Scientist: The target is a polymerase beta nucleotidyltransferase domain-containing protein from Treponema. The site combines its N-terminal loop with nearby loops, helices and strands, and the binder is a nanobody.

Target sequence: MMAFGLTLKQEKIINEIFSKYSQIKKVVVYGSRAKGNFQEGSDIDLTIIEEEIPSSVLLELVNDFDDSLLPIKVDISIFSKLTNQDLIDHIKRVGQVFYQK

Starting nanobody: EVQLVESGGGVVQPGGSLRLSCAASGFTLSDYAMYWYRQAAGIERELIARIAILGSTEYVDSVKGRFTISRDNSENTMYLQMNSLRAEDTGLYYCAKQTPIDPKNVGELIWGQGTLVTVSS

Co-folded model of the target and the binder:
Amino acid sequence: MMAFGLTLKQEKIINEIFSKYSQIKKVVVYGSRAKGNFQEGSDIDLTIIEEEIPSSVLLELVNDFDDSLLPIKVDISIFSKLTNQDLIDHIKRVGQVFYQK
Amino acid sequence: EVQLVESGGGVVQPGGSLRLSCAASGFTLSDYAMYWYRQAAGIERELIARIAILGSTEYVDSVKGRFTISRDNSENTMYLQMNSLRAEDTGLYYCAKQTPIDPKNVGELIWGQGTLVTVSS
Repeated sequence: MMAFGLTLKQEKIINEIFSKYSQIKKVVVYGSRAKGNFQEGSDIDLTIIEEEIPSSVLLELVNDFDDSLLPIKVDISIFSKLTNQDLIDHIKRVGQVFYQK
Repeated sequence: EVQLVESGGGVVQPGGSLRLSCAASGFTLSDYAMYWYRQAAGIERELIARIAILGSTEYVDSVKGRFTISRDNSENTMYLQMNSLRAEDTGLYYCAKQTPIDPKNVGELIWGQGTLVTVSS
């Protein structure tokens, strides 16, 4: 399993959080961890592929990551709601599947 | 058309070495993260190594320290150097490329035909 510079413990925590939400089936990693130029403490940039994610689920997800013991920041978005075309193009070009239910 | 062609497989004794090649055509190999998978008889394909766009590498624990993924961008070719081979390394080895992210086909892989590695005494 590809870890994108995460420890096994960090990877397990992130995967367990996503697994709590049946609406979330596929999550893509982008940014420095996908490109390979991250540092140990770099954020992890994640975007959810499913379009119909209720706002309450997204808020709970963000709270779960904020409450976790992860030593890195997890940046979460919903791909279909992104409006910055440069970011969208970046994700399309370099994104890699991180989580799949 | 995008194609990946693996080569370099063969029969080798335990402790031996092989170097696999993955020749890419129809795209620039260094623009994408690239992967090596292997498949033993009766088992699903297993991801074993990744090289990121900027050249960093990751390996599964079972091959770490024995296998090295690399690439030569001038030849548009990726390599897998396999050292200290073991019987459990026997299988069909594939290189793979992820397609760009698209809502219709997120995470789809493009595969080569595979090259067979047999480690036997």

Colleague: Every structure and every change in binding here is a computational prediction, unconfirmed by measurement. Numbering runs sequentially along each chain, not by an antibody scheme. Substitutions are always in the binder, and each trial is compared with the parent, the best design so far.

Scientist: What comes of L to I at position 54 with Q to H at position 98?

Colleague: Predicted binding is reduced. In the parent, CDR2's L54 rests against target K35 and N37, while CDR3's Q98 hydrogen-bonds to the backbone of target G95. The variant has no reliable pose to show which substitution matters.

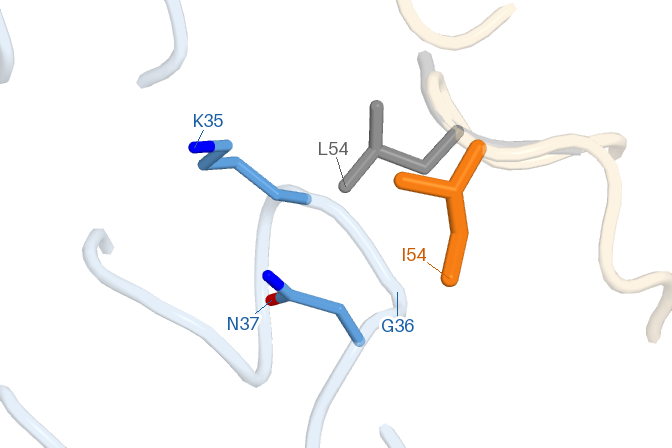
L to I at position 54 near target K35, G36 and N37, with the old side chain gray, the new orange and the target blue. The close-ups each come from a single predicted structure, whose polar contacts are dashed; the discussion ignores those that don't recur across predictions.

Scientist: And R to F at position 50 with I to Q at position 101?

Colleague: That is predicted to be very damaging. R50 in CDR2 touches target M2 and F4 and hydrogen-bonds to Q96. I101 in CDR3 nestles against target V28, K92 and G95. The new contacts are uncertain, but glutamine may be too polar there.

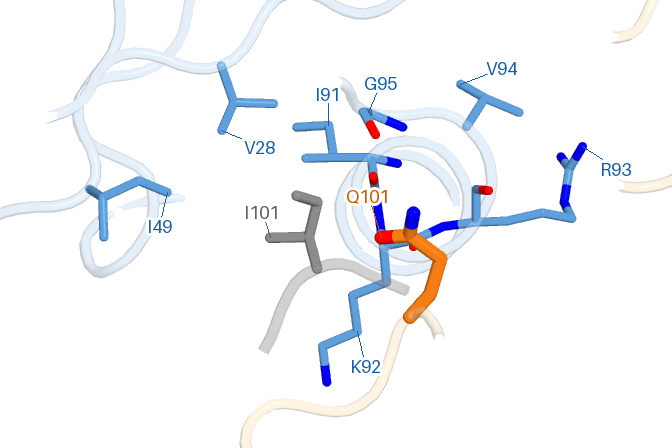
I to Q at position 101, overlaid on the parent's pose, near target V28, K92 and G95.

Scientist: What about L to A at position 54 with S to K at position 56?

Colleague: Predicted binding is improved, and this becomes the parent. A54 keeps the backbone hydrogen bond to target K35, and its neighbour I53 gains one. Where S56 met only target G36, the longer lysine also reaches F38. These gains may outweigh binder E58 losing its hold on target A3 and F4.

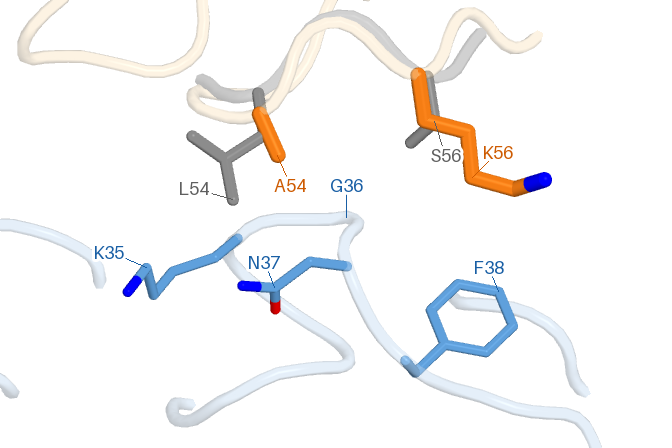
L to A at position 54 and S to K at position 56, beside target K35 through F38.

Scientist: D to Y at position 31 with I to K at position 53?

Colleague: It is a much poorer predicted binder. D31 in CDR1 only grazes target R93, while I53 lies against target V94. Lysine might be repelled by target K35 and R93, though no dependable pose supports this.

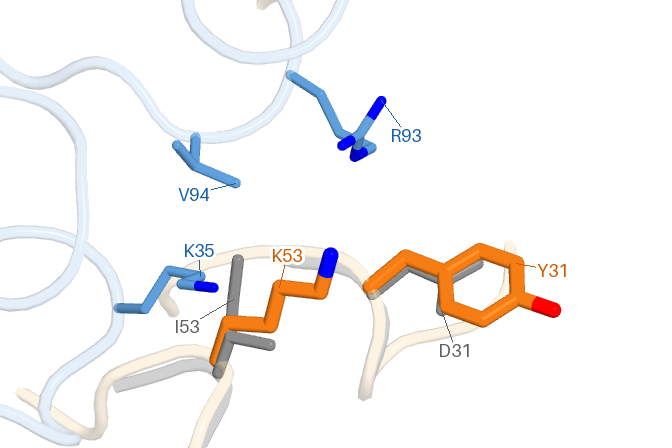
D to Y at position 31 and I to K at position 53, near target K35, R93 and V94.

Scientist: How does I to W at position 53 fare with Q to N at position 98?

Colleague: Predicted binding is sharply reduced, and the arrangement is unresolved. Tryptophan may crowd target V94, or the shorter asparagine may fall short of target G95.

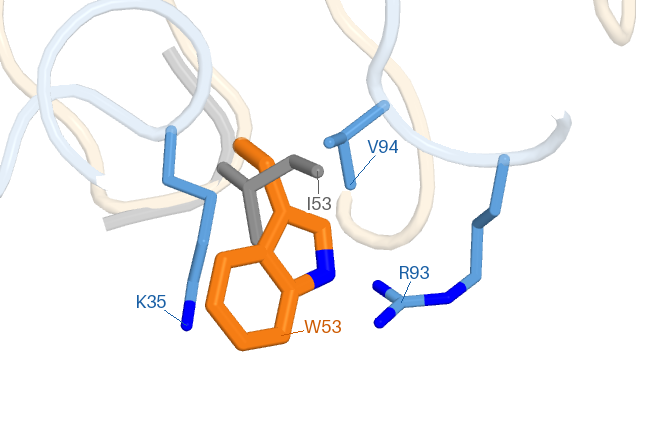
I to W at position 53, with target K35, R93 and V94.

Scientist: E to D at position 58 with I to D at position 101?

Colleague: The pair is predicted to be very harmful. The parent's E58 touches target M2, and I101 covers target V28. Burying a charge in place of isoleucine is plausibly costly, but the variant cannot be placed with confidence.

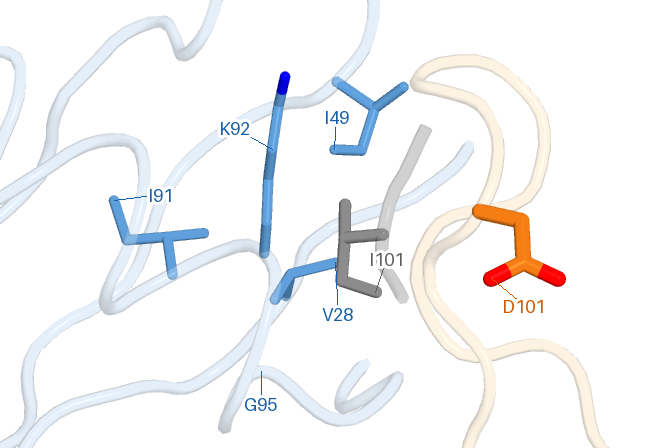
I to D at position 101, overlaid on the parent's pose, near target V28, I49 and I91.

Scientist: What of Y to Q at position 35 with I to D at position 53?

Colleague: They are predicted to be tolerated, without gain, so the parent stays. Glutamine preserves the hydrogen bond from CDR1's Y35 to target Q96. D53 gives up target V94 and the backbone bond to K35, but forms a salt bridge with target R93, which may compensate.

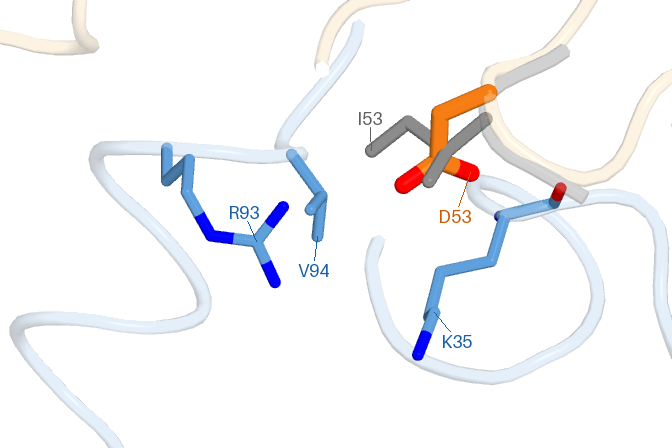
I to D at position 53, with target K35, R93 and V94.

Scientist: And G to P at position 107?

Colleague: Predicted binding is greatly reduced. G107 in CDR3 merely brushes target V97, so contacts don't explain it, and the new pose is uncertain. Proline's rigid ring may forbid a loop shape that glycine allows.

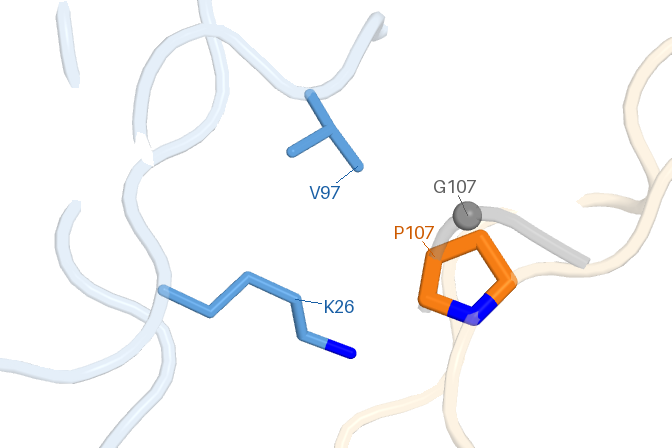
G to P at position 107, near target K26 and V97.

Scientist: I to V at position 53 with K to Q at position 56?

Colleague: Predicted binding is essentially unchanged, and neither is kept. The smaller valine loses target V94 but retains the backbone bond to K35. Glutamine lies against target G36 and F38 as lysine does, suggesting that position 56 needs no charge.

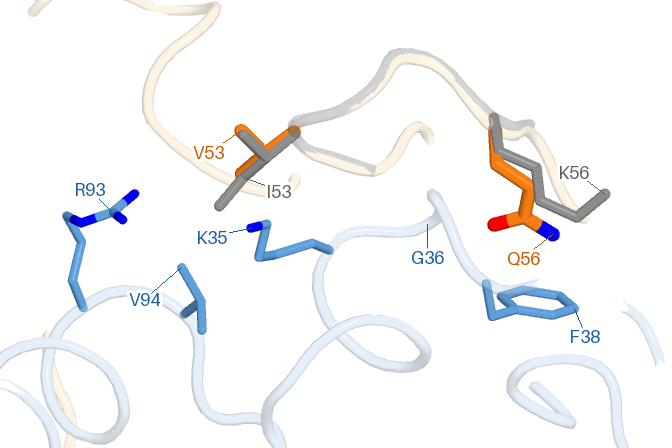
I to V at position 53 and K to Q at position 56, near target K35, F38 and V94.

Scientist: What happens with A to E at position 52 and I to Q at position 101?

Colleague: They are predicted to be strongly damaging, leaving no trustworthy pose. A52 in CDR2 skims target A34, K35 and G36. Glutamate may fit badly there, or losing the hydrophobic I101 may be enough.

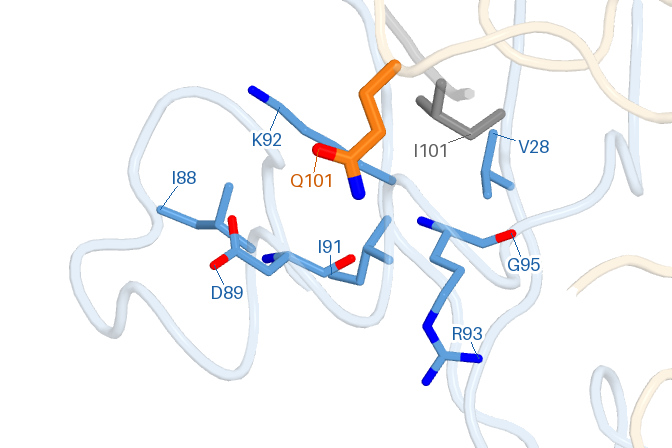
I to Q at position 101, overlaid on the parent's pose, near target V28, I91 and K92.

Scientist: I to E at both positions 53 and 101?

Colleague: This is a far poorer predicted binder, with unknown contacts. Charges replace the hydrocarbon facing target V94 and V28. Since aspartate at 53 appears in a tolerated pair, position 101 is the likelier cause.

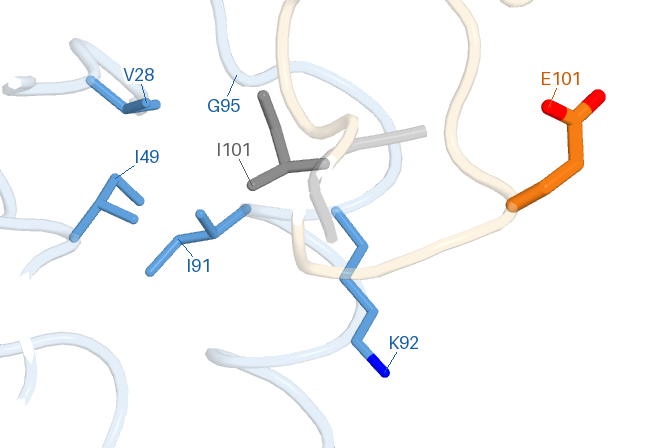
I to E at position 101, overlaid on the parent's pose, near target V28, I91 and G95.

Scientist: I to R at position 53 with E to D at position 58?

Colleague: Predicted binding drops steeply. Arginine brings positive charge near target K35 and R93, and aspartate shortens the side chain touching target M2. Without a credible pose, either could be responsible.

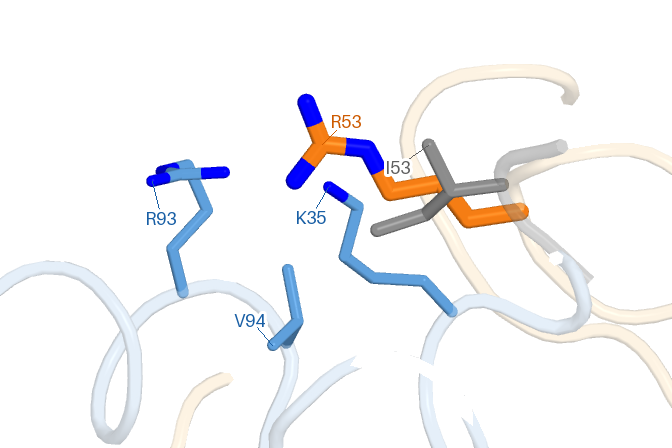
I to R at position 53, with target K35, R93 and V94.

Scientist: How about Y to N at position 35 with R to A at position 50?

Colleague: The pair is predicted to be advantageous and is carried forward. Both hydrogen bonds to target Q96 disappear, as does R50's packing against target M2 and F4, and neither new residue makes a steady contact. Binder E58 regains a bond to the backbone of target A3, but the contacts don't readily explain the improvement.

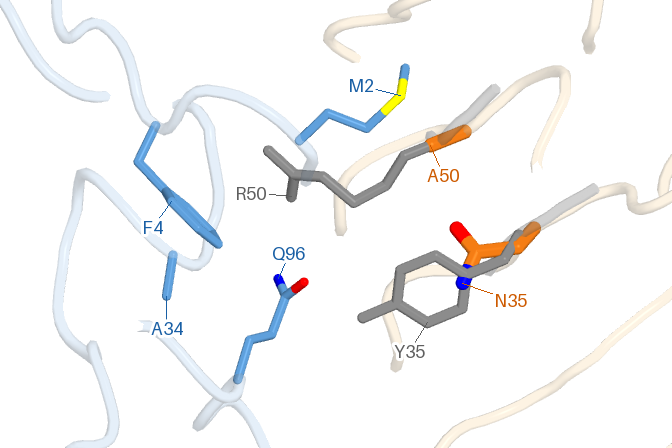
Y to N at position 35 and R to A at position 50, near target M2, F4 and Q96.

Scientist: And A to Y at position 52?

Colleague: It is a better predicted binder and becomes the parent. Alanine hardly reaches target K35 and G36. Tyrosine packs against those and target M2, F4 and A34, and hydrogen-bonds to the F4 backbone. Its ring seems to bridge two stretches of the target, outweighing a lost bond from binder D31 to target R93.

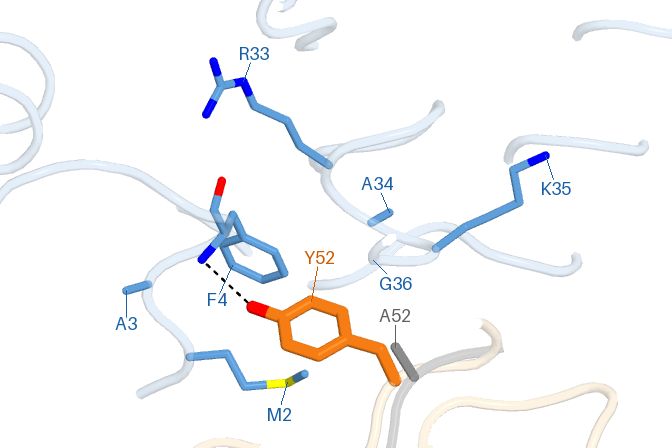
A to Y at position 52, among target M2, F4, A34, K35 and G36.

Scientist: Y to W at position 52 with K to T at position 56?

Colleague: That is predicted to be very harmful. Tryptophan keeps most of the packing but loses target A34 and the hydrogen bond to F4. T56 trades contact with target F38 for a bond to the G36 backbone, and binder E58 loses its bond to target A3.

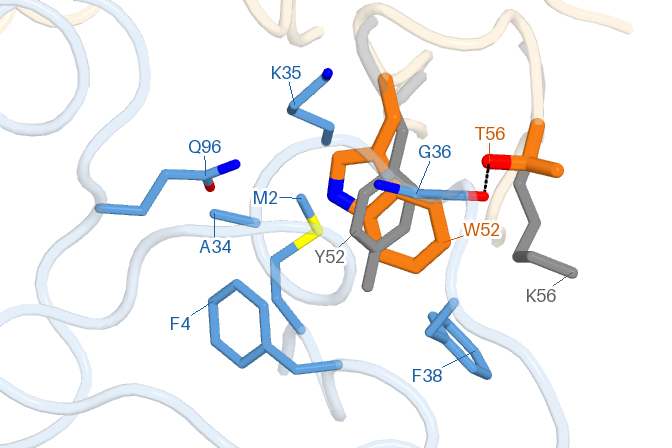
Y to W at position 52 and K to T at position 56, near target F4, G36 and F38.

Scientist: Y to M at position 32 with Y to W at position 52?

Colleague: Predicted binding is greatly reduced. Either residue at CDR1 position 32 scarcely meets target R93. W52 reaches target F38 but again lacks the A34 contact and F4 bond, making it the stronger suspect.

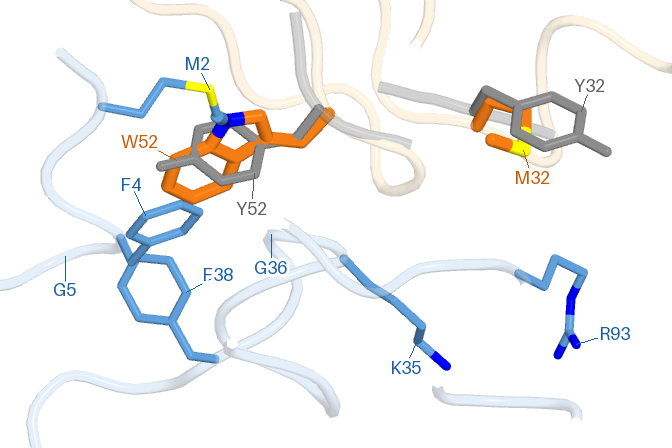
Y to M at position 32 and Y to W at position 52, near target F4, F38 and R93.

Scientist: What about Y to F at position 52 with I to R at position 53?

Colleague: The result is a much poorer predicted binder, with no settled pose. Phenylalanine lacks the hydroxyl for bonding to target F4. However, arginine at 53 also appears in an earlier damaging pair, so this doesn't isolate the hydroxyl.

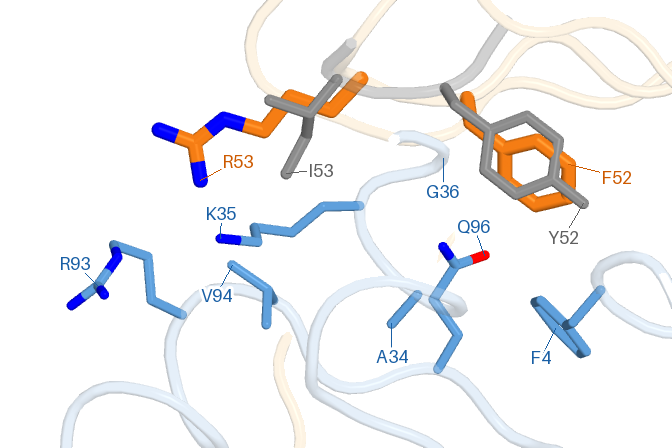
Y to F at position 52 and I to R at position 53, near target F4, K35 and V94.

Scientist: Q to T at position 98 with G to L at position 107?

Colleague: Together they are predicted to be harmful. Threonine loses glutamine's bond to target G95, while leucine adds packing against target Q96 and V97. That packing may not repay the lost bond, or the loop may need glycine.

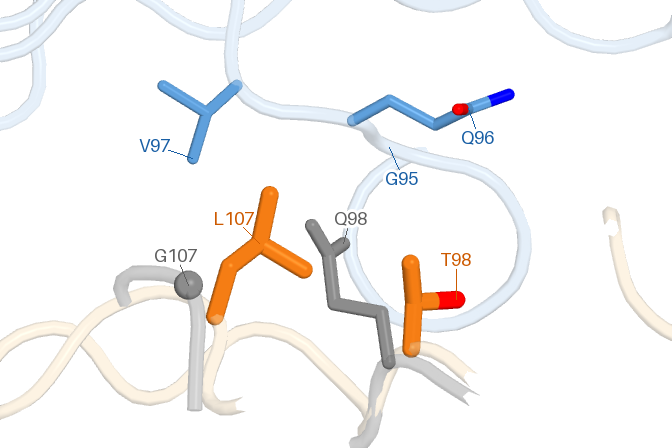
Q to T at position 98 and G to L at position 107, beside target G95, Q96 and V97.

Scientist: And Y to W at position 52 alone?

Colleague: It is predicted to be severely damaging, so tryptophan needs no partner to cause the loss. This pose is unreliable, but the earlier ones suggest that the larger ring cannot reproduce tyrosine's fit against target A34 and bond to F4.

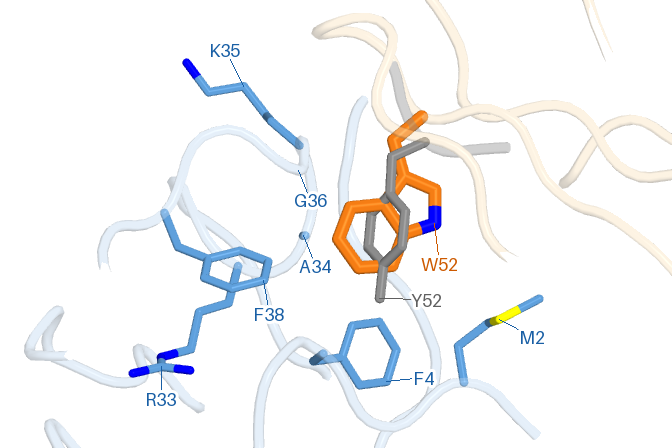
Y to W at position 52, among target M2, F4, A34 and K35.

Scientist: Which design ranks best overall?

Colleague: The one carrying N35, A50, Y52, A54 and K56, a far better predicted binder than the start: EVQLVESGGGVVQPGGSLRLSCAASGFTLSDYAMNWYRQAAGIERELIAAIYIAGKTEYVDSVKGRFTISRDNSENTMYLQMNSLRAEDTGLYYCAKQTPIDPKNVGELIWGQGTLVTVSS

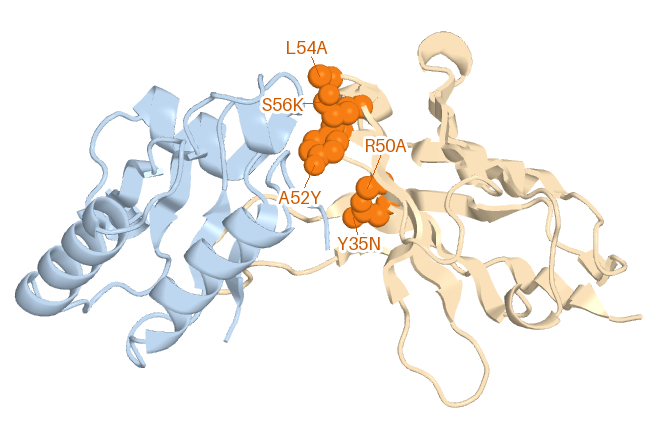
The final complex, with the target pale blue, the binder pale orange and side chains that differ from the start as orange spheres.

Scientist: So what does this target want from a binder?

Colleague: The predictions favor close packing combined with hydrogen bonds to the target's backbone. In CDR2, that means tyrosine at 52, between target F4 and A34, and backbone bonds from 53 and 54 to target K35. They favor a small residue at 54 paired with a long one at 56 that reaches target F38, and smaller residues at 35 and 50 together.

In CDR3, they favor keeping hydrophobic I101 against target V28 and I91, Q98 bonded to target G95, and glycine at 107. Binder V106 also holds target K26 and I49, though no trial varies it.

The clearest things to avoid are tryptophan at 52 and proline at 107. Polar or acidic residues at 101 and bulky or positive ones at 53 also look unfavorable, although that evidence comes only from paired substitutions.